Target, a TIGR03067 domain-containing protein from Pseudomonadota: MNPAAGEALEGTWVPVAASVSGQELAVAELRVARFVLEQGEYRIIDRDDQVVDSGNYTIDESVLPRQMDIIGVAGPNSGRVMLAIFELEGDRLTVCYDLERNERPADMQAKEDQLLLSITYARASSVLS

Starting antibody Fv, with VH and VL each numbered sequentially: VH: QVQLQESGPGLVKPSETLSLTCTVSGFELWGPHDHWVRQAPGKGLEWLGVILPSGRTYYNTPFTSRLTISVDTSKNQFSLKLSSVTAADTAVYYCARDYLLIIEHWGQGTLVTVSS VL: EIVLTQSPDFQSVTPKEKVTITCRASQSVSSYLHWYQQKPDQSPKLLIKHASTLQSGIPSRFSGSGSGTDFTLTINSLEAEDAATYYCQQSKNYPRTFGQGTKLEIK

Here is the predicted structure of the unmutated complex.
């Protein structure tokens, strides 16, 4: 029982890049300022330091790409399960969602004809200077 | 699910400021952008401008000197002010919210008549 | 500013006909081109996004194609409720722009 990847996901994540359908979206235009993963729970914190969405998450690392289910409990995602894939490399976490069909994306590459949201985060401690 | 509703006076006198508020129910995490679009009677859709989550605005070129879009996040509202109106500003005004950069959710529209 | 020019401006159509509406952009918008339907006294309704992706709940008789500067909306068997004005709209750049509209009426 050593969920090393699950432990590596723990912490506070700050957006550093985003795209929608292959089109770059400046991170200043995201309402998400921090994505917190802690003991199977997630929180979304906005630029005013308010928790605006929260719930649970689960991961499946037995398949590629690795999967994350984001299960909303409070806020705009309450009652929704967002089927995502993720890539974790050191202090960088990329999460990709197909919000159009509520289906899990097949790969991390967003196509112009898909409503795929991709957000790359840096661990909060790694972005402070 | 996102719903939008315009509110404000339906009659505005020439030279005055047209002021509308859009109340949004629902919340988008990924960068909902809030737009104003208008349609003069019998004419096509005219994009007026947008306010972004950062507070940054973009306005359509003819309106840059007269248009102000602002947001009140504590009330889930965004607003339009169009100064120095004339009869040419008579239109149905729609607020709209994009979802991931695509304008998807529209209010019902409100007719504003500019008349002396 | 990206100008979108639709053709035709108006078309009187018979039910069950195939209808084609075009949208030409003054510069490339890649696939960031969307189509809206507006019935009289109603708000616009999103039909097609990213040139070719059908919005959920839209009948499959609607389809879209194109990329770059030339785009097409097709209705493959017109129904009476399709009488409406259709607009293309680009999301490549600010300002956002709409085409001038194409009005379809039933003969």
């Amino acid at each position: 029982m050593n969920p090393a990847a699950g432990e590596a996901l723990e912490g506070t994540w700050v957006p550093v890049a985003a795209s929608v359908s292959g089109q770059e979206l400046a991170v200043a235009e995201l309402r998400v300022a921090r994505f917190v993963l802690e003991q199977g729970e997630y929180r979304i914190i906005d630029r005013d330091d308010q928790v605006v969405d929260s719930g649970n998450y689960t991961i499946d690392e037995s398949v590629l790409p690795r999967q994350m289910d984001i299960i909303g409990v409070a806020g705009p995602n309450s009652g929704r399960v967002m089927l995502a894939i993720f890539e974790l490399e050191g202090d960088r976490l990329t999460v990709c969602y197909d919000l159009e069909r509520n289906e899990r994306p097949a790969d991390m590459q967003a196509k112009e004809d898909q409503l795929l949201l991709s957000i790359t985060y840096a661990r909060a401690s790694s972005v402070l200077s | 699910q996102v719903q939008l509703q315009e509110s404000g006076p339906g009659l505005v006198k020439p030279s005055e400021t047209l002021s509308l508020t859009c109340t949004v129910s629902g919340f988008e995490l990924w960068g909902p952008h809030d737009h104003w679009v208008r349609q003069a009677p019998g004419k096509g859709l005219e994009w007026l401008g947008v306010i972004l989550p950062s507070g940054r605005t973009y306005y359509n070129t003819p309106f840059t000197s007269r248009l102000t879009i602002s947001v009140d996040t504590s009330k889930n509202q965004f607003s339009l002010k169009l100064s120095s109106v004339t009869a040419a500003d008579t239109a149905v005004y729609y607020c709209a919210r994009d979802y991931l950069l695509i304008i998807e959710h529209w209010g019902q529209g409100t007719l504003v008549t500019v008349s002396s | 500013e990206i100008v979108l020019t639709q053709s035709p401006d108006f078309q009187s159509v018979t039910p069950k006909e195939k209808v084609t509406i075009t949208c030409r952009a003054s510069q490339s918008v890649s696939s960031y081109l969307h189509w809206y339907q507006q019935k009289p006294d109603q708000s616009p309704k999103l039909l097609i996004k990213h040139a070719s992706t059908l919005q959920s709940g839209i009948p499959s008789r609607f389809s879209g194609s194109g990329s770059g500067t030339d785009f097409t909306l097709t209705i493959n068997s017109l129904e009476a409720e399709d009488a409406a004005t259709y607009y293309c709209q680009q999301s490549k750049n600010y300002p956002r722009t709409f085409g001038q509209g194409t009005k379809l009426e039933i003969k």

All structures and binding outcomes described here are computed predictions, and none has been measured.

## Design 1

The first design combines VH His33→Phe, VH Pro53→Glu and VL Tyr32→Phe. In the starting Fv, His33 of CDR-H1 only grazes target Leu25 and Glu29, Pro53 of CDR-H2 rests against target Glu29, and Tyr32 of CDR-L1 lies on target Gln23.

In silico, the design outperforms the start by a wide margin and becomes the running best. VH Phe33 now packs against target Leu25 and Glu29, and VL Phe32 reaches target Ser21 as well as Gln23. VH Glu53 forms a salt bridge with target Arg31 and a backbone hydrogen bond to target Glu29. Fuller packing and the backbone NH that proline lacks are both plausible causes, but their contributions cannot be separated.

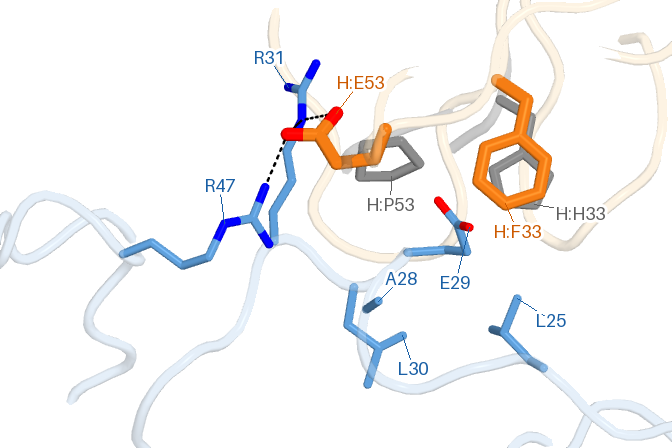
VH Pro53→Glu and His33→Phe near target Leu25, Glu29 and Arg31, with old side chains gray, new ones orange and target residues blue. These views use one predicted model apiece and draw its polar contacts as dashes; a bond that most other predictions lack is treated as absent in the text.

## Design 2

Next come VH Phe27→Trp, VL Ser31→Asn and VL Lys49→Trp. VH Phe27 contacts target Arg31, Val52 and Pro76, while VL Ser31 brushes target Glu112 and Asp113. VL Lys49, a framework residue, touches target Leu115 and forms a salt bridge with target Glu100.

This combination greatly underperforms the running best. VH Trp27 keeps the same partners, but VL Trp49 leaves target Glu100 to lie along Asp113, Gln114 and Leu115, and VL Ser30 loses its hydrogen bond to target Glu112. Removing a positive charge from beside this acidic patch is a likely cost.

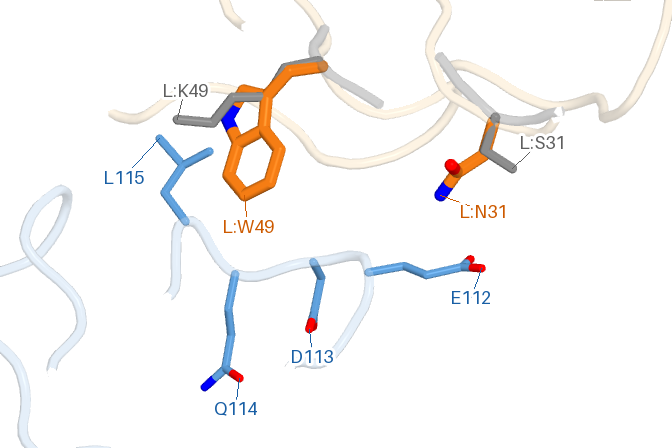
VL Lys49→Trp and Ser31→Asn beside target Glu112 through Leu115, with the old binder superimposed on the new pose.

## Design 3

VH Gly31→Ala is paired with VL Arg96→Tyr. The glycine, in CDR-H1, scarcely reaches target Glu29, and the arginine, in CDR-L3, has no consistent target contact.

The pair outperforms the running best in silico and is carried forward. VH Ala31 makes only glancing contact with target Leu25, Glu29 and Leu30, and VL Tyr96 finds no steady partner. Nearby, however, VH Trp30 gains a backbone-to-backbone hydrogen bond with target Arg31 and packs against target Tyr97. Alanine, being less flexible than glycine, may settle the loop, although an indirect effect of the VL mutation is also possible.

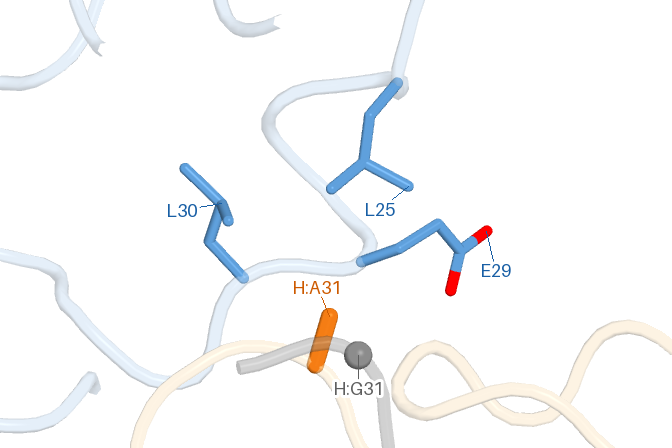
VH Gly31→Ala with target Leu25, Glu29 and Leu30.

## Design 4

The single mutation VH Ser54→His changes a CDR-H2 residue that touches target Ala28 and hydrogen-bonds to target Glu29 through its backbone and side chain.

The result falls far below the running best. VH His54 still lies against target Glu29, but the hydrogen bonding is gone. The ring is probably too bulky for the close approach that a small hydroxyl allows.

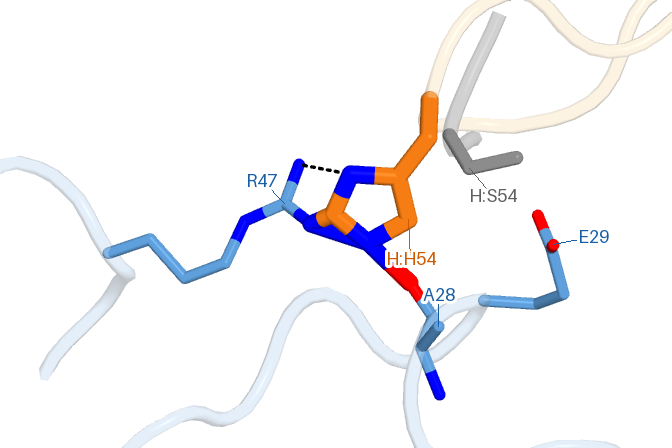
VH Ser54→His with target Ala28, Glu29 and Arg47.

## Design 5

VH Pro32→Ser replaces a CDR-H1 proline that leans on target Arg31.

In silico this design outperforms the running best and takes its place. VH Ser32 has no steady target contact, but VH Trp30 now reaches target Ile44, and VL Ser30 regains a hydrogen bond to target Glu112 that lapsed in design 3. The benefit appears indirect: releasing the proline's backbone constraint may let the tryptophan seat more fully.

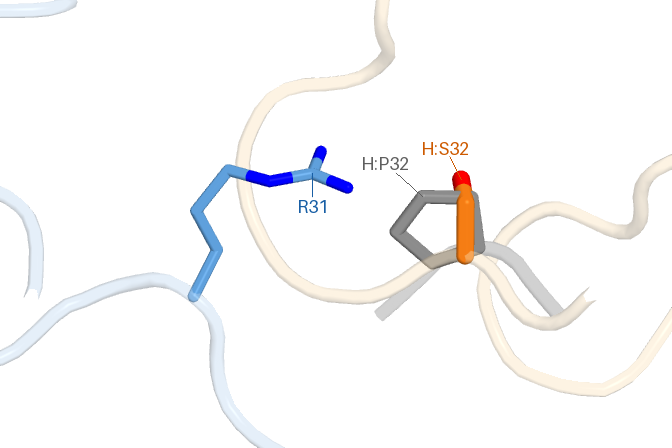
VH Pro32→Ser beside target Arg31.

## Design 6

Here the mutations are VH Ala31→Pro, VH Ser32→Gly and VL Phe32→Tyr. VH Ala31 lightly touches target Leu25 and Glu29, VH Ser32 has no regular partner, and VL Phe32 covers target Ser21 and Gln23.

The design underperforms and is set aside. VH Pro31 packs against target Leu25, and VL Tyr32 hydrogen-bonds to the backbone of target Ser21. VH Trp30, however, loses its backbone bond with target Arg31 and its contacts with target Val32 and Ile44. The new interactions seem not to repay this disturbance of the tryptophan.

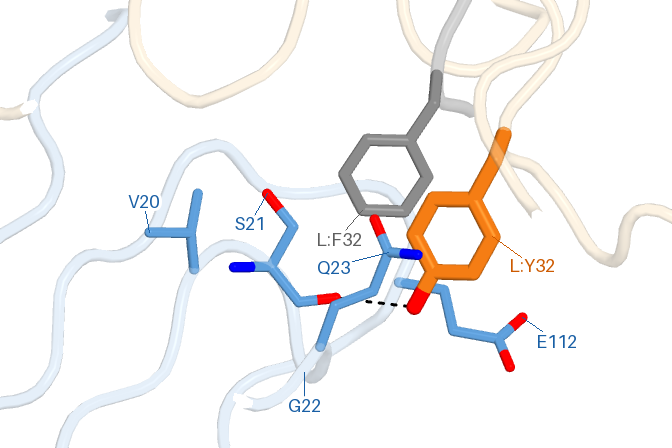
VL Phe32→Tyr with target Ser21, Gln23 and Glu112.

## Design 7

VL Phe32→Tyr, over target Ser21 and Gln23, now accompanies VH Phe33→Arg and VH Leu52→Phe. Both original VH residues contact target Glu29, and VH Phe33 also meets target Leu25.

Together they underperform the running best by a large margin. VH Phe52 keeps its contact and VL Tyr32 again bonds to target Ser21, but VH Arg33 loses target Leu25 and hardly reaches Glu29, despite the complementary charge. VH Ser54 also loses its backbone bond to that glutamate. The missing aromatic packing at VH position 33 is a reasonable suspect.

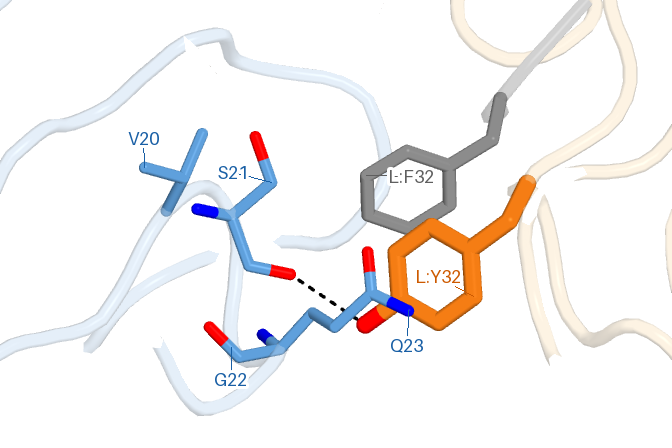
VL Phe32→Tyr beside target Val20 through Gln23.

## Design 8

VH Leu52→Tyr and VH Glu53→Asn alter adjacent residues that pack against target Glu29, the second also bonding to it through the backbone.

The design performs about level with the running best, which is retained. VH Tyr52 preserves the packing, while VH Asn53 keeps the backbone bond and adds a hydrogen bond to the main chain of target Glu29. Elsewhere, VL Lys92 loses its hydrogen bonding to target Gln23. Gains and losses may cancel, or both VH positions may simply be tolerant.

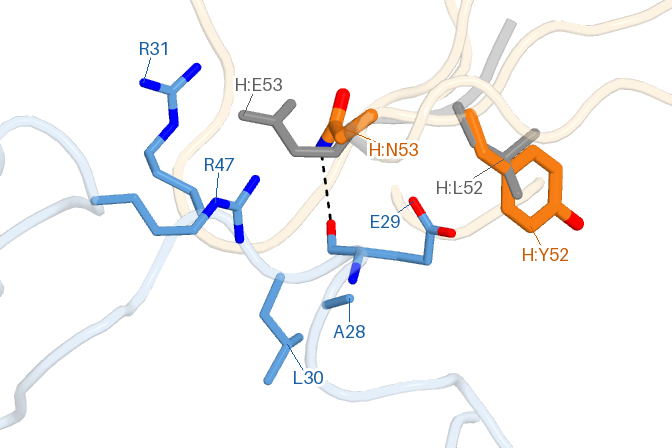
VH Glu53→Asn and Leu52→Tyr near target Ala28, Glu29 and Arg31.

## Design 9

This design joins VH Phe33→Tyr to VL Ser30→Thr and VL Ser31→Gly. The phenylalanine sits on target Leu25 and Glu29. VL Ser30 hydrogen-bonds to target Glu112, and VL Ser31 skims target Glu112 and Asp113.

Performance in silico is essentially unchanged, and the mutations are not kept. VH Tyr33 trades contact with target Leu25 for a hydrogen bond to the backbone of target Glu29, while VL Thr30 touches target Glu112 without bonding to it. Keeping an aromatic ring against target Glu29 may be what makes the exchange acceptable.

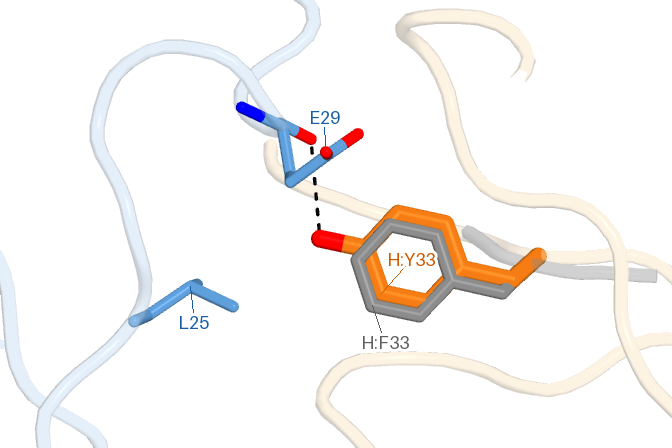
VH Phe33→Tyr with target Leu25 and Glu29.

## Design 10

VH Trp30→Thr puts a small polar side chain into CDR-H1. The tryptophan lies among target Val32, Ile44, Met82, Tyr97, Leu117 and Ile119, and its backbone pairs with that of target Arg31.

The mutant underperforms severely, and no binding arrangement is predicted with confidence. Threonine presumably cannot fill the hydrophobic pocket occupied by the indole. Because nothing else changes, the result marks VH Trp30 as an anchor of the modelled interface.

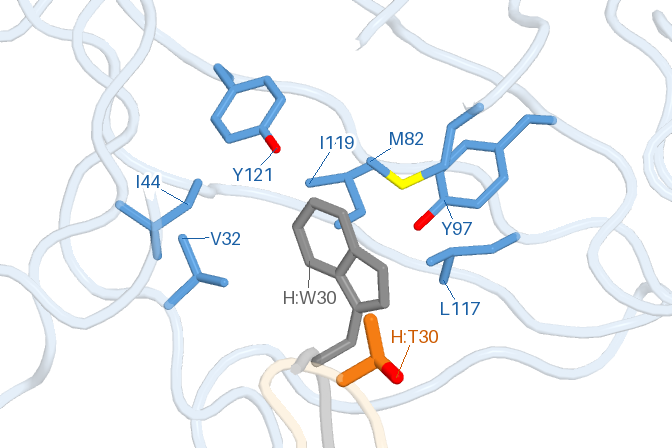
VH Trp30→Thr with target Val32, Ile44, Met82, Tyr97, Leu117 and Ile119.

## Design 11

VH Phe27→Tyr, VH Glu28→Lys and VL Ser30→Ile are made together. VH Phe27 rests on target Arg31 and Pro76, VH Glu28 just reaches the same arginine, and VL Ser30 hydrogen-bonds to target Glu112.

This design falls far short of the running best and gives no reliable complex from which to read contacts. VH Lys28 could repel target Arg31, and VL Ile30 has no hydroxyl for target Glu112, but both explanations are conjecture.

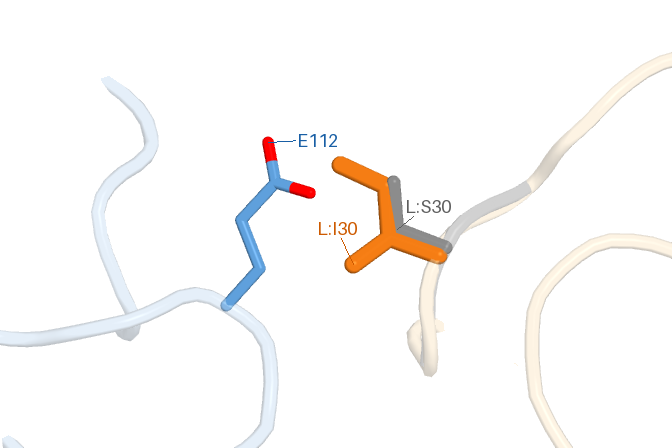
VL Ser30→Ile beside target Glu112, with the variant superimposed on the earlier design's pose.

## Design 12

VH Phe27→Trp now appears alone, enlarging the ring that contacts target Arg31 and Pro76.

The mutant roughly matches the running best and does not replace it. VH Trp27 keeps those contacts and adds target Val52, so the site seems to accept a larger ring without rewarding it. This suggests that the loss in design 2 comes from its VL mutations, most plausibly Lys49→Trp.

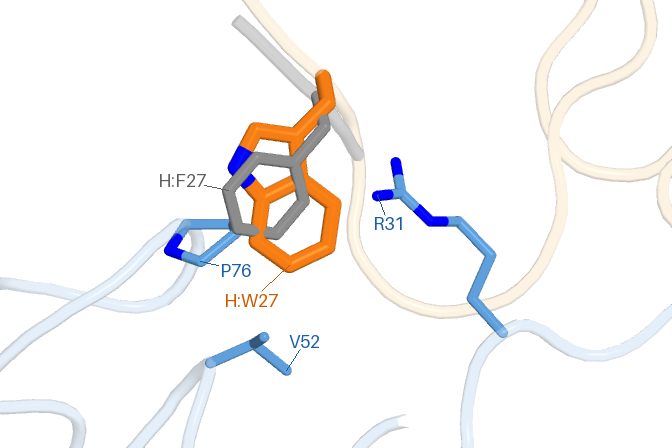
VH Phe27→Trp with target Arg31, Val52 and Pro76.

## Design 13

The mutations are VH Phe33→Ala, VH Glu53→Asp and VL Phe32→Tyr. Beforehand, VH Phe33 contacts target Leu25 and Glu29, VH Glu53 packs against and bonds to that glutamate, and VL Phe32 meets target Ser21 and Gln23.

In silico, the combination underperforms. VH Asp53 preserves the contacts at its position, and VL Tyr32 bonds to the target backbone at Ser21 and Gln23. VH Ala33, though, has no steady contact, and VL Lys92 loses its salt bridge with target Glu112. Removing the VH ring is a likely cause, but VL Tyr32, also present in designs 6 and 7, may contribute.

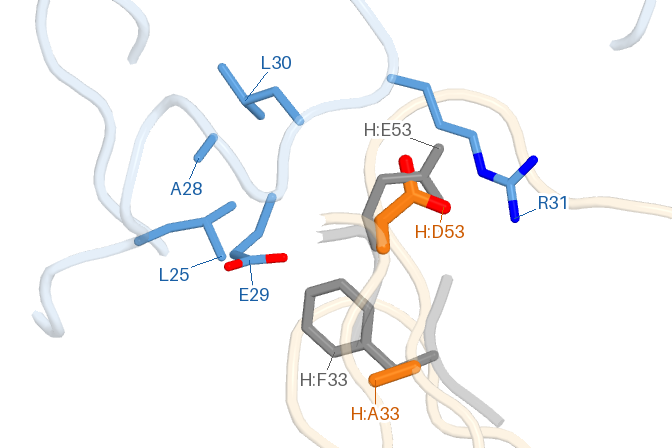
VH Glu53→Asp and Phe33→Ala near target Leu25, Glu29 and Arg31.

## Design 14

VH Glu53→Leu removes the charge from a residue that lies against target Glu29 and bonds to it through the backbone.

The outcome is about even, so the glutamate stays. VH Leu53 retains these interactions and also touches target Leu30. Charge appears dispensable here, and any benefit of replacing proline in design 1 more likely comes from the backbone.

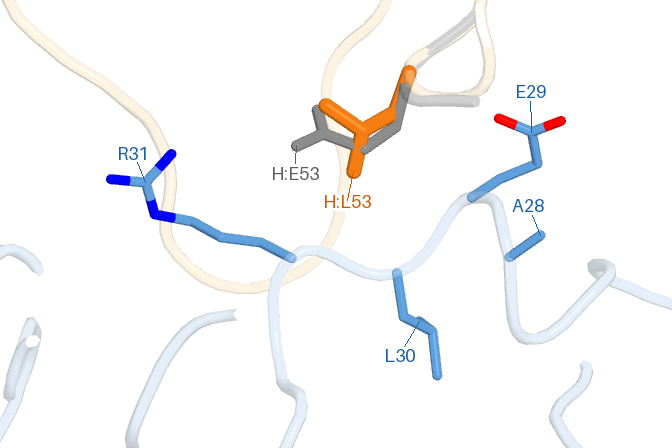
VH Glu53→Leu beside target Ala28 through Arg31.

## Design 15

VH Ser54→Lys places a positive charge where the serine's hydroxyl and backbone hydrogen-bond to target Glu29.

The lysine design underperforms the running best. VH Lys54 keeps the backbone bond and touches target Ala28, but no salt bridge replaces the hydroxyl's bond. Histidine in design 4 loses the backbone bond too and suffers a larger drop, which suggests that this site depends on short, well-placed hydrogen bonds.

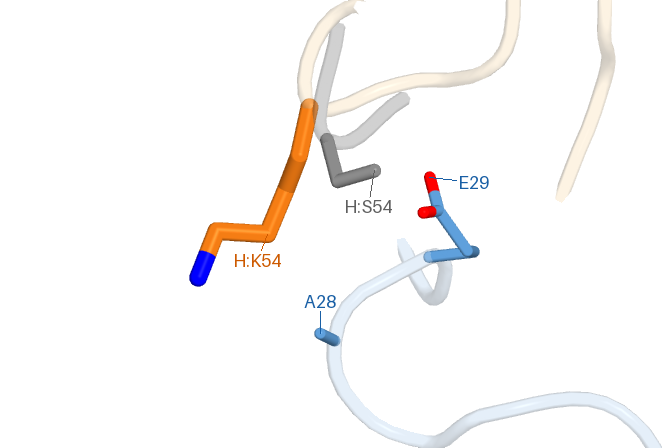
VH Ser54→Lys with target Ala28 and Glu29.

## Design 16

VH Leu29→Gln is combined with VH Phe33→Lys and VL Ser31→Asn. The leucine nestles against target Ile44, Asp53 and Pro76, the phenylalanine covers target Leu25 and Glu29, and the serine grazes target Glu112 and Asp113.

The design underperforms heavily in silico and cannot be placed on the target with confidence. Making two hydrophobic CDR-H1 residues polar probably undermines the loop's packing, although no single mutation can be blamed.

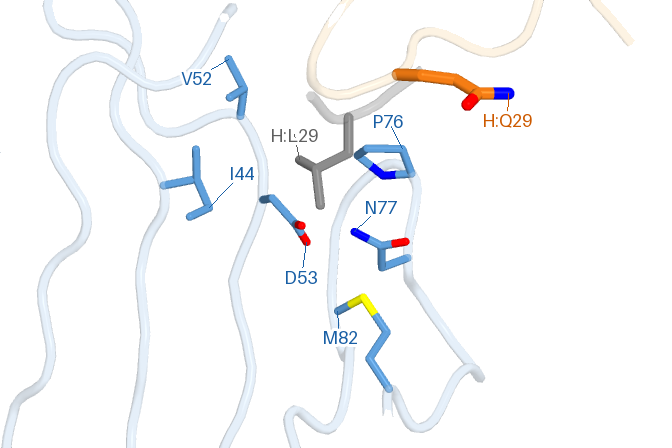
VH Leu29→Gln with target Ile44, Val52, Asp53 and Pro76.

## What the predictions favor

The overall best is design 5, which far outperforms the start in silico and has a confidently predicted interface. It carries VH Gly31→Ala, Pro32→Ser, His33→Phe and Pro53→Glu, with VL Tyr32→Phe and Arg96→Tyr.

Its sequence is: VH: QVQLQESGPGLVKPSETLSLTCTVSGFELWASFDHWVRQAPGKGLEWLGVILESGRTYYNTPFTSRLTISVDTSKNQFSLKLSSVTAADTAVYYCARDYLLIIEHWGQGTLVTVSS VL: EIVLTQSPDFQSVTPKEKVTITCRASQSVSSFLHWYQQKPDQSPKLLIKHASTLQSGIPSRFSGSGSGTDFTLTINSLEAEDAATYYCQQSKNYPYTFGQGTKLEIK

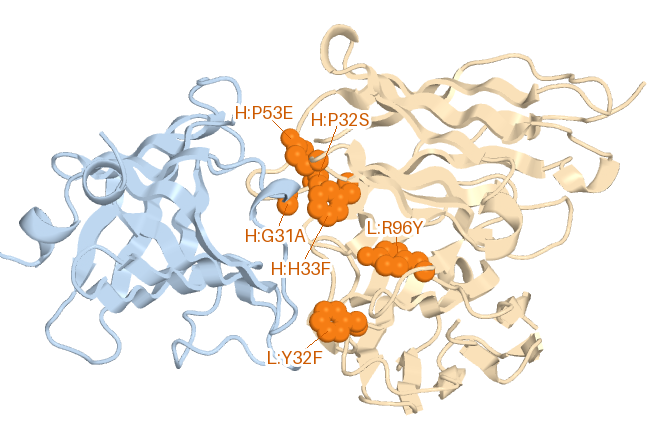
The whole final complex, with the target pale blue, the binder pale orange and side chains that differ from the start as orange spheres.

The predictions favor a hydrophobic CDR-H1 built around VH Trp30, which fills the target pocket lined by Val32, Ile44, Met82, Tyr97, Leu117 and Ile119. VH Leu29 and either Phe or Trp at VH 27 pack alongside it, while VH Ala31 and Ser32 appear to help position the loop.

Around target Glu29, they favor Phe or Tyr at VH 33 and serine at VH 54. VH 53 accepts varied side chains that preserve its backbone hydrogen bond. On the VL side, where no mutation is tested alone, the favored arrangement has Phe32 over target Ser21 and Gln23, Lys49 paired with target Glu100, and Ser30 and Lys92 engaging target Glu112.

The clearest changes to avoid are shrinking VH Trp30 and enlarging VH Ser54. Combined mutations also argue, less firmly, against a polar residue at VH 29, a small or positively charged one at VH 33, Pro-Gly at VH 31 and 32, tyrosine at VL 32, and loss of the charge at VL 49.